The target is the ribosomal processing cysteine protease Prp from Eubacteriales, possibly a single domain of it, and the binder is a nanobody; residues are numbered sequentially along each chain.

Target sequence: MTKVVFRRDAEGMVSSVDILGHAGYADEGEDIVCAAITSAVQLAHIMLNDMMGLVFDTVVEQEGAHIAMDFSDDVREAAQNVLEALQMHYREMQENYPEFIQVTEV

Starting nanobody sequence: QVQLQESGGGLVQPGGSLRLSCAASGSVFEDHEAGWYRQAPGKQRELVAAITKVGGTRYADSVKGRFTISRDNAKNTVYLQMNSLKPEDTAVYYCTAVKWFAGEEYWGQGTQVTVSS

Modelled complex:
Amino acid sequence: MTKVVFRRDAEGMVSSVDILGHAGYADEGEDIVCAAITSAVQLAHIMLNDMMGLVFDTVVEQEGAHIAMDFSDDVREAAQNVLEALQMHYREMQENYPEFIQVTEV
Amino acid sequence: QVQLQESGGGLVQPGGSLRLSCAASGSVFEDHEAGWYRQAPGKQRELVAAITKVGGTRYADSVKGRFTISRDNAKNTVYLQMNSLKPEDTAVYYCTAVKWFAGEEYWGQGTQVTVSS
Repeated sequence: MTKVVFRRDAEGMVSSVDILGHAGYADEGEDIVCAAITSAVQLAHIMLNDMMGLVFDTVVEQEGAHIAMDFSDDVREAAQNVLEALQMHYREMQENYPEFIQVTEV
Repeated sequence: QVQLQESGGGLVQPGGSLRLSCAASGSVFEDHEAGWYRQAPGKQRELVAAITKVGGTRYADSVKGRFTISRDNAKNTVYLQMNSLKPEDTAVYYCTAVKWFAGEEYWGQGTQVTVSS
């Protein structure tokens, strides 16, 4: 199961996204969902960094075990449309694949 | 086999200026986010400035309005213009180039900047 955590600041803006590909032996269905999760965050990163020119804190650990994006106050507002779309997409994936992806907000 | 080479460091008086350069051995800055980090004795390394492939920039609060990052892709070079230098800016400055989802991260050897009377 992959865990996706969205954090929001006091104004309700998404401040960070953490993707944790933890635990256990991957089944065939889990491999497909993990690839879809990784592809979506990479697209979001391209939109934010390469197209919009935003600089933010990124962690990409080998094998996709941990991917994180953290947005400081100065870039956070500009990132919201992409981050909200990413959250909507992952929530839809959770509805379709509840055993493989869990989306939480804190 | 990309190599980054910093230059332009040295001793300067408070209020003075320096321009750091970072030359790459290949066309790395065209595809990578570039950055400058610094590390003072007894302190952790900190981001000073970064510039994306499309020219977006970010600065540490302590250097905003005084430092400017820029790049020249034709010369494979990234610059840090440092104005109104303070003793607190004394550190070893490192150039970086990062391509996030390709696992590519390059660092220079560092250049010393000393701001002292």

All structures and all binding outcomes described here were computed by a structure prediction model, and none was measured in an assay.

The first candidate carried the mutation R58→T in CDR2 of the nanobody. In the starting design, R58 packed against V55 of the target, formed a salt bridge with D57 and hydrogen-bonded to S72. The candidate was predicted to bind worse than the starting design, which therefore remained the running best. The model did not place T58 with any confidence, so its contacts are unknown. A likely reason is that threonine is short and uncharged, and so could not replace the long, positively charged arm that arginine had offered to an acidic part of the target.

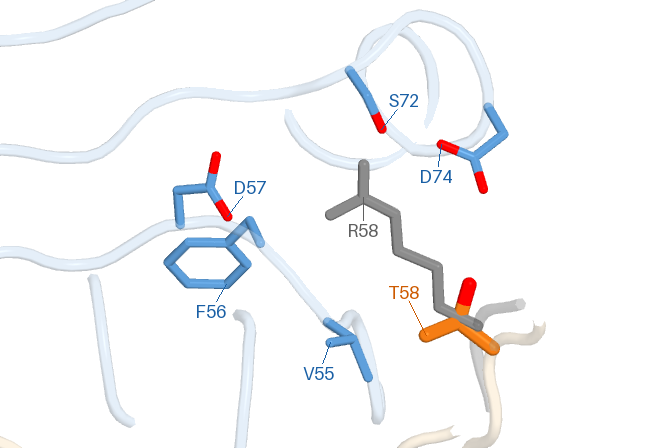
Close-up of R58→T, with the old side chain in gray, the new one in orange and target residues V55, F56, D57, S72 and D74 in blue. Dashes in these pictures mark polar contacts in a single prediction; the description keeps to bonds found in a majority of the models.

The next candidate changed CDR3 by W100→H. The tryptophan had packed against two target residues, H45 on a helix and T58 on a strand. By the score, the candidate was level with the running best, and it did not replace it. H100 was modelled against the same two residues, H45 and T58. Histidine is smaller than tryptophan but is also a flat aromatic ring, which may be why the exchange cost so little in the prediction.

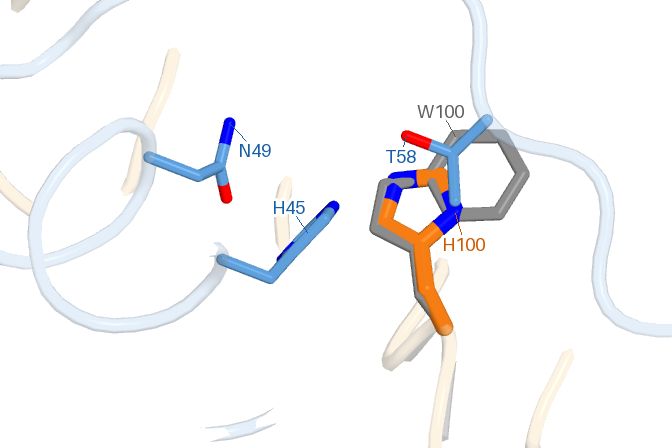
Close-up of W100→H, with target residues H45, N49 and T58.

In CDR2, T52 rested on G53, a residue in a target loop. The mutation T52→L put a larger, wholly nonpolar side chain there. This candidate was inferior by the score, and the running best was unchanged. No reliable position was predicted for L52, so the loss cannot be traced to a particular contact. Leucine may simply have been too bulky for a spot where threonine sat close to the target loop, though that is only an inference.

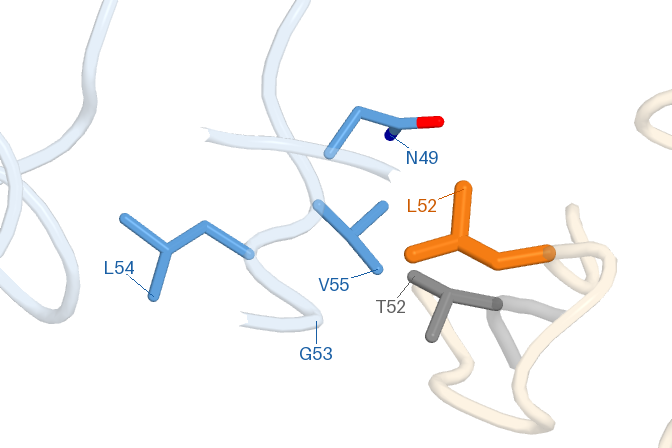
Close-up of T52→L, with target residues N49, G53, L54 and V55.

Two mutations were then combined, G56→A + W100→F. G56, in CDR2, made only slight contact with G53 and V55 of the target, while W100 packed against H45 and T58. The pair was a poorer predicted binder than the running best, which stayed in place. Neither A56 nor F100 was positioned confidently. Phenylalanine offers less aromatic surface than tryptophan and may have covered H45 and T58 less fully, but the two mutations were made together and the result cannot be assigned to either one.

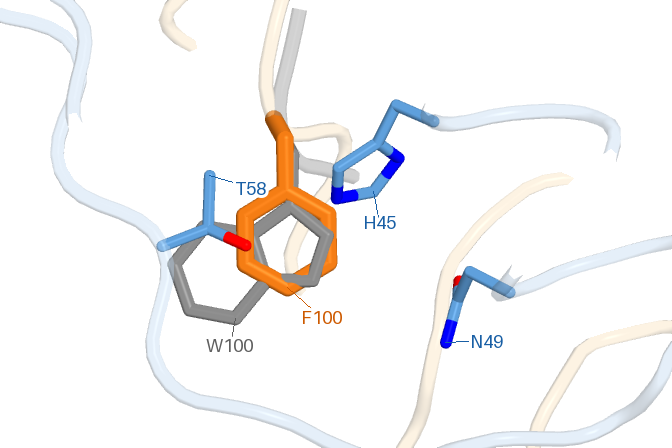
Close-up of W100→F, with target residues H45, N49 and T58.

Another pair fell entirely within CDR2: T52→I + G56→E. Before the change, T52 packed against G53, and G56 only brushed G53 and V55. The candidate came out about equal to the running best and was not adopted. I52 was modelled against N49, G53 and V55, a wider footprint than threonine's, and E56 now packed against G53. Elsewhere, the hydrogen bond from E33 to N49, the packing of A50 on V55 and the packing of K53 on D50 all disappeared. The new contacts may have roughly paid for the lost ones, leaving no net change.

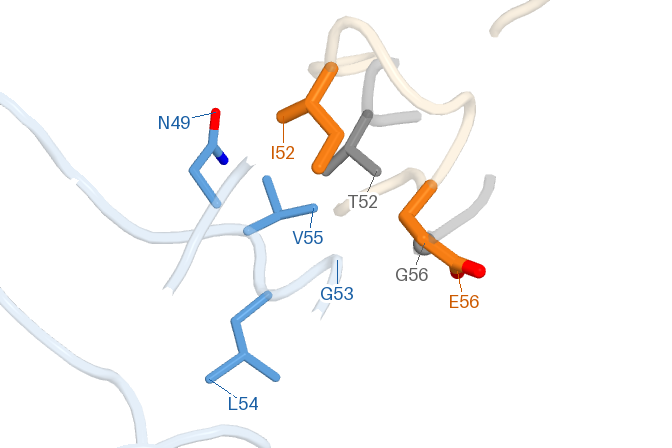
Close-up of T52→I + G56→E, with target residues N49, G53, L54 and V55.

F101→I addressed the other large aromatic residue of CDR3. F101 had packed against Q42 and H45 on a target helix and V60 and I67 on neighboring strands. With isoleucine in its place, the candidate was predicted to bind worse, and the running best held. The model gave no dependable placement for I101. Isoleucine is nonpolar but smaller and has no ring, so it probably could not maintain the broad set of contacts that phenylalanine had made.

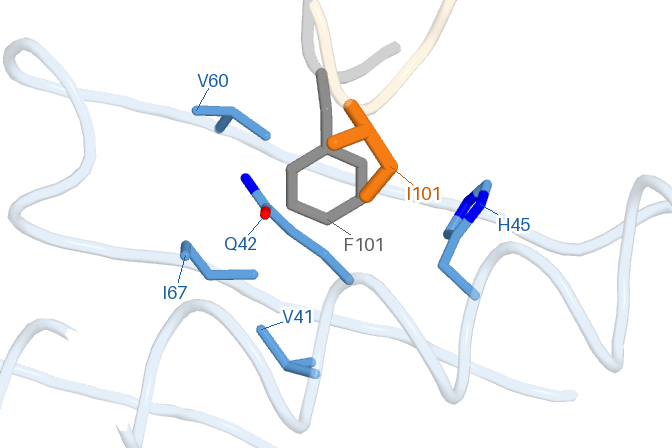
Close-up of F101→I, with target residues V41, Q42, H45, V60 and I67.

The following candidate joined E33→D in CDR1 to G56→F in CDR2. E33 had hydrogen-bonded to N49 of the target; G56 had touched G53 and V55 only lightly. Together the mutations gave a poorer predicted binder, so the running best was kept. Neither new residue was placed with confidence. Aspartate keeps the negative charge of glutamate but is shorter, and may have fallen short of N49. Phenylalanine is far larger than glycine and may have crowded the target loop. Either effect, or both, could lie behind the result.

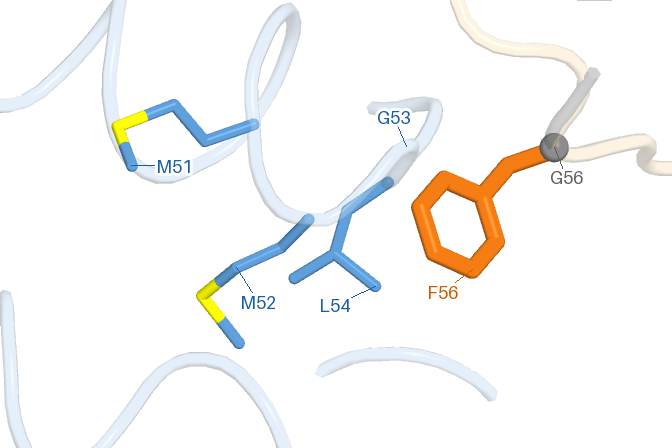
Close-up of G56→F, the variant laid onto the earlier design's pose, with target residues M51, M52, G53 and L54.

V54→D + W100→Y paired a CDR2 mutation with one in CDR3. V54 had packed against D50 of the target, and W100 against H45 and T58. The candidate was inferior by the score and the running best did not change. Both D54 and Y100 lacked a trustworthy predicted position. An aspartate facing D50 would bring two negative charges together, which is a plausible source of trouble, but the tyrosine arrived at the same time and its share is unknown.

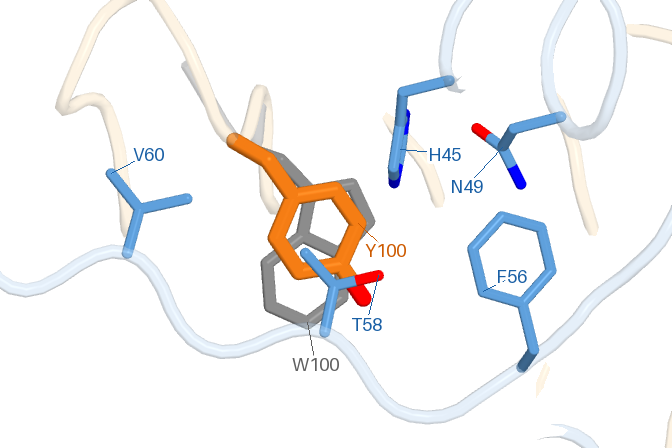
Close-up of W100→Y, with target residues H45, N49, F56, T58 and V60.

G56→D was tested alone. The glycine, in CDR2, made only faint contact with the target's G53 and V55. The aspartate candidate was predicted to bind worse than the running best, which again stayed as it was. D56 could not be located confidently, and the contacts do not explain the loss. Negative charge alone is an unsatisfying answer, because glutamate at this position had been tolerated when it came with T52→I.

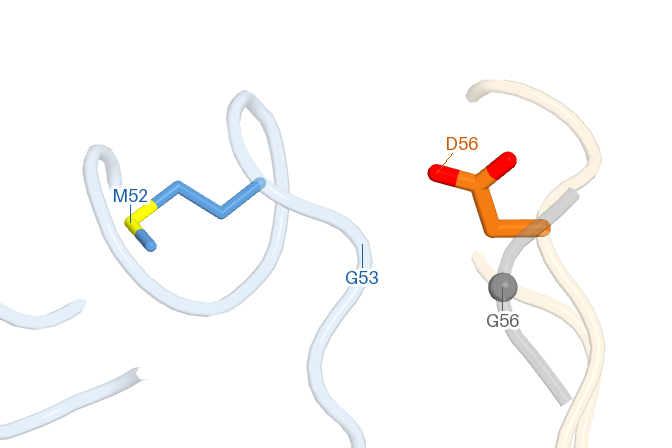
Close-up of G56→D, with target residues M52 and G53.

A50, also in CDR2, packed its small side chain against V55 of the target. The mutation A50→W replaced it with the largest of the natural side chains. The outcome was a poorer predicted binder, and the running best was retained. No confident placement emerged for W50. The likely reason is size: where alanine already lay against V55, there was probably little room for a tryptophan without pushing the two surfaces apart.

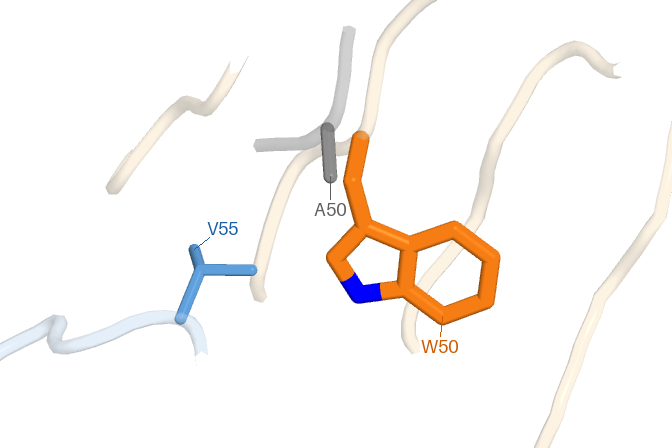
Close-up of A50→W, with target residue V55.

The next pair was A34→P + W100→F. A34, in CDR1, had no steady contact with the target, whereas W100 packed against H45 and T58. The candidate was inferior by the score and the running best remained. Neither P34 nor F100 was modelled confidently. Proline restricts the backbone and could have disturbed the shape of CDR1, while phenylalanine again offered less aromatic surface than tryptophan. The pairing leaves these possibilities unseparated.

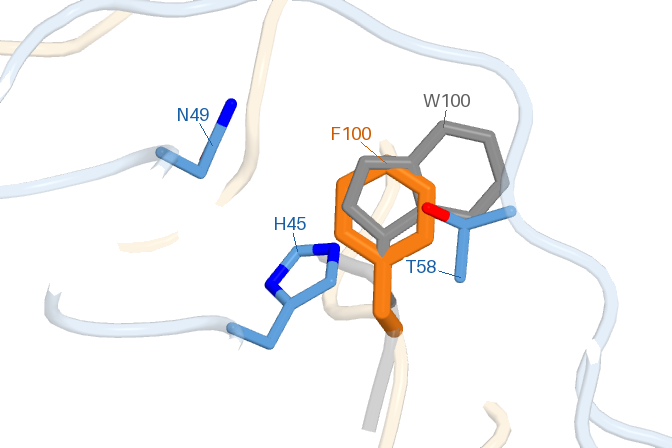
Close-up of W100→F, with target residues H45, N49 and T58.

Position 58 in CDR2 was then revisited with R58→K. The arginine packed against V55, made a salt bridge with D57 and hydrogen-bonded to S72 of the target. This candidate was predicted to bind better, and it became the running best. K58 kept the packing on V55 and the hydrogen bond to S72, but the salt bridge with D57 was gone. Lysine preserves the length and positive charge that threonine lacked, which fits its success where threonine had failed. Why it should surpass arginine is not evident from the contacts.

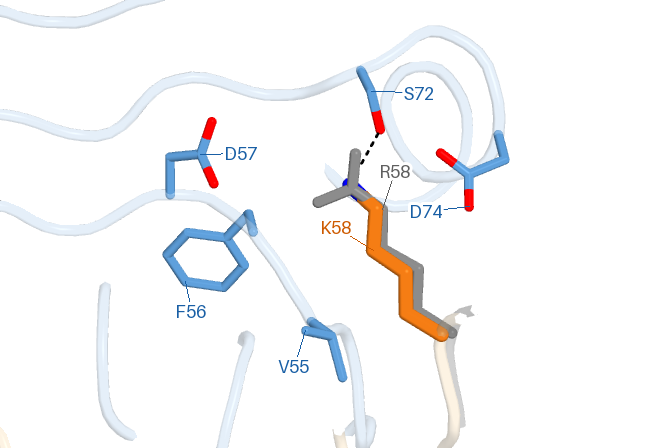
Close-up of R58→K, with target residues V55, F56, D57, S72 and D74.

With K58 in place, the next candidate combined T57→V in CDR2 with F101→S in CDR3. T57 only grazed V55 of the target. F101 packed against V41, Q42, H45, V60 and I67. Despite the removal of that large aromatic side chain, the candidate was superior by the score and became the new running best. V57 still did no more than graze V55, and S101 packed against I46. Around them the interface rearranged: W100 gained packing on V41 and Q42, and the salt bridge to D50 passed from K53 to K99. The small serine may have left space for W100 to settle over part of the surface that F101 had occupied. How much V57 contributed was not resolved here.

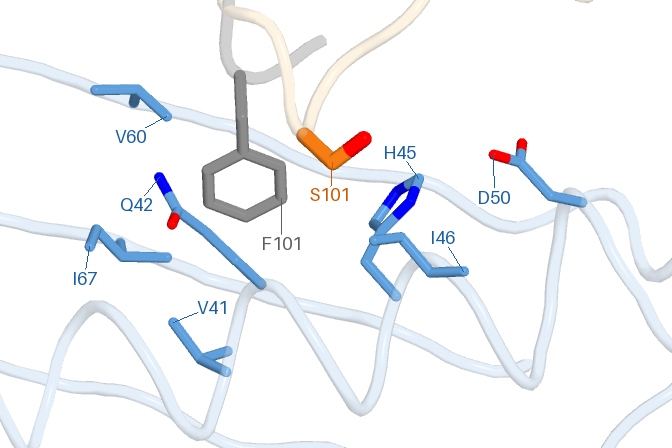
Close-up of F101→S, with target residues V41, Q42, H45, I46, D50, V60 and I67.

V54→Y + S101→H followed, both made on this new background. V54 now lay only loosely near N49, D50, M51, M52 and G53 of the target, and S101 packed against I46. The candidate was predicted to bind far worse, and the running best was untouched. Neither Y54 nor H101 received a confident position. Both replacements are much larger than the residues they displaced, so crowding is a reasonable suspicion, but the data do not show which of them did the damage.

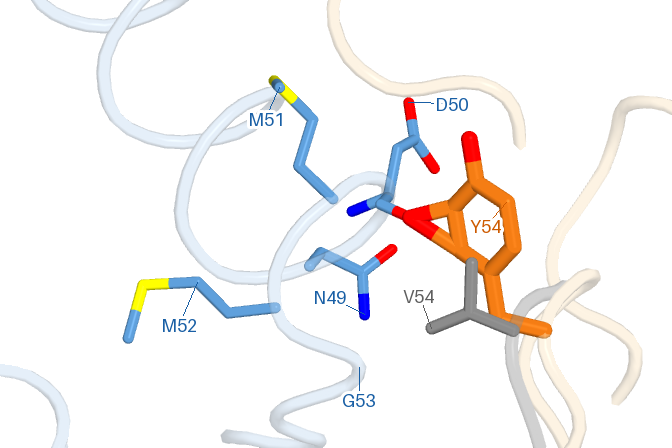
Close-up of V54→Y, with target residues N49, D50, M51, M52 and G53.

The mutation S101→F restored the original phenylalanine while leaving K58 and V57 in place. The serine had packed against I46. With phenylalanine back, the candidate was a poorer predicted binder than the running best, which kept its serine. F101 returned to V41, Q42, H45, V60 and I67, W100 lost its packing on V41 and Q42, and the salt bridge to D50 moved back from K99 to K53, with V54 again packing on D50. This single mutation shows that, in this background, serine is predicted to be the better residue at 101. The arrangement in which W100 covers more of the surface and K99 pairs with D50 was apparently the more favorable one.

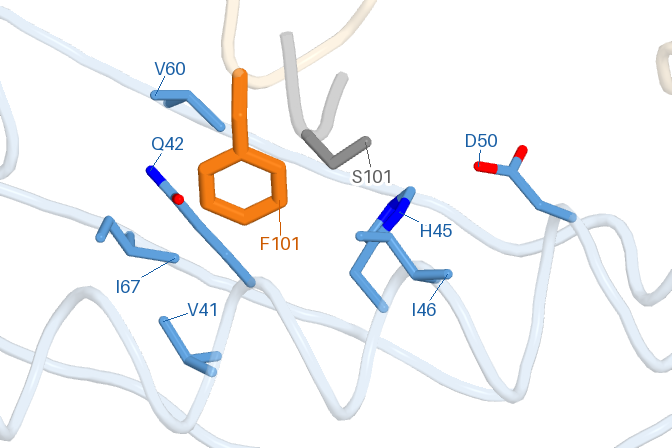
Close-up of S101→F, with target residues V41, Q42, H45, I46, D50, V60 and I67.

E33→H + T52→N altered CDR1 and CDR2 together. E33 hydrogen-bonded to N49 of the target and T52 packed against G53. The outcome was a candidate far inferior by the score, so the running best stood. The model settled on no clear position for H33 or N52. Histidine lacks the negative charge of glutamate and may not have reproduced its bond to N49, while asparagine is more polar than threonine and may have suited G53 less well. The separate effects remain unknown.

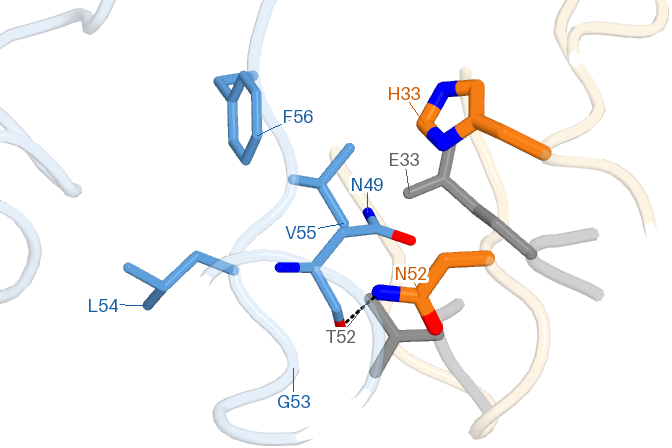
Close-up of E33→H + T52→N, with target residues N49, G53, L54, V55 and F56.

V57→I enlarged the CDR2 side chain that had been brushing V55 of the target. The candidate was predicted to bind better and became the running best. Yet I57 had no steady contact with the target at all, so the contacts do not explain the gain. Isoleucine is slightly larger than valine and equally nonpolar; any benefit may come from within the nanobody itself, but nothing in the model's contacts confirms this.

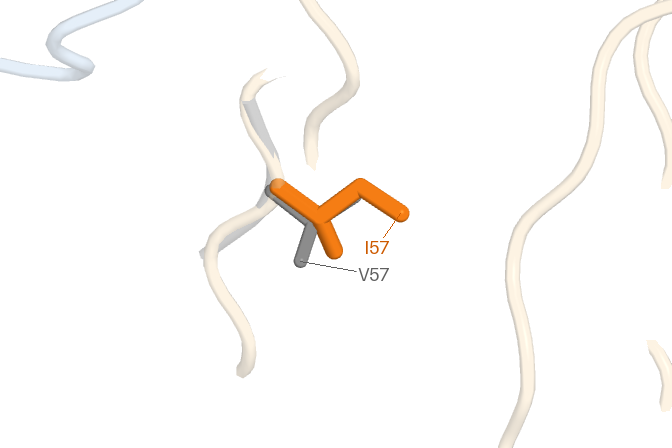
Close-up of V57→I, where no target residue is close enough to be drawn.

That last candidate was the overall best. It differs from the starting design by R58→K, T57→I and F101→S, and is predicted to bind far better, with moderate confidence in the modelled interface.

Final nanobody sequence: QVQLQESGGGLVQPGGSLRLSCAASGSVFEDHEAGWYRQAPGKQRELVAAITKVGGIKYADSVKGRFTISRDNAKNTVYLQMNSLKPEDTAVYYCTAVKWSAGEEYWGQGTQVTVSS

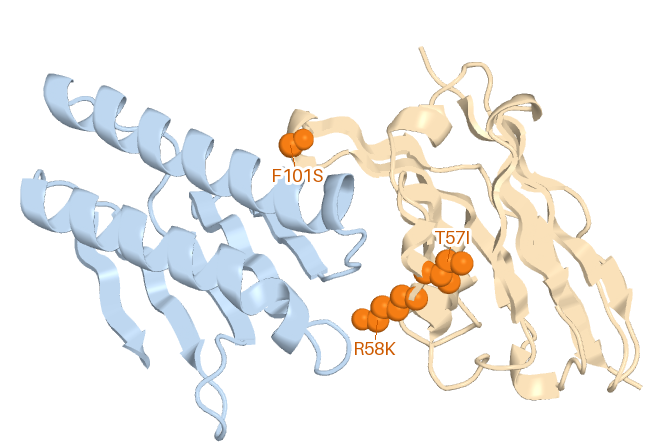
The whole final complex, with the target in pale blue, the binder in pale orange and the side chains that differ from the start as orange spheres.

The predictions favor a binder that covers the target's groove of helix and strand residues with one large aromatic side chain. In the final design W100 does this, packing against V41, Q42, H45, T58, V60 and I67. Histidine matched tryptophan in the starting design; phenylalanine and tyrosine appeared only in losing pairs, so their own effects are unsettled. Beside it, position 101 is predicted to do best with a small serine, which packs against I46. Phenylalanine was worse there in a direct comparison, isoleucine was worse in the original background, and histidine failed in company with V54→Y.

The acidic residues of the target call for positive charge. K99 pairs with D50, and K58 reaches V55, S72 and D74. At position 58, lysine was favored over arginine, and arginine over threonine, so a long, positively charged side chain appears to be needed.

Where CDR2 lies close to G53 and V55, compact residues are the safer choice. Position 50 favors alanine over tryptophan. Threonine at 52 was better than leucine, although isoleucine was tolerated together with G56→E. Glycine at 56 was better than aspartate, and no replacement there gave a gain. At position 57, isoleucine is predicted to improve on valine, for reasons the contacts do not reveal.

E33, which hydrogen-bonds to N49, and V54, near D50, are best kept for now: every candidate that changed them was worse, but always with a second mutation present, so the need for these exact residues remains likely, not established.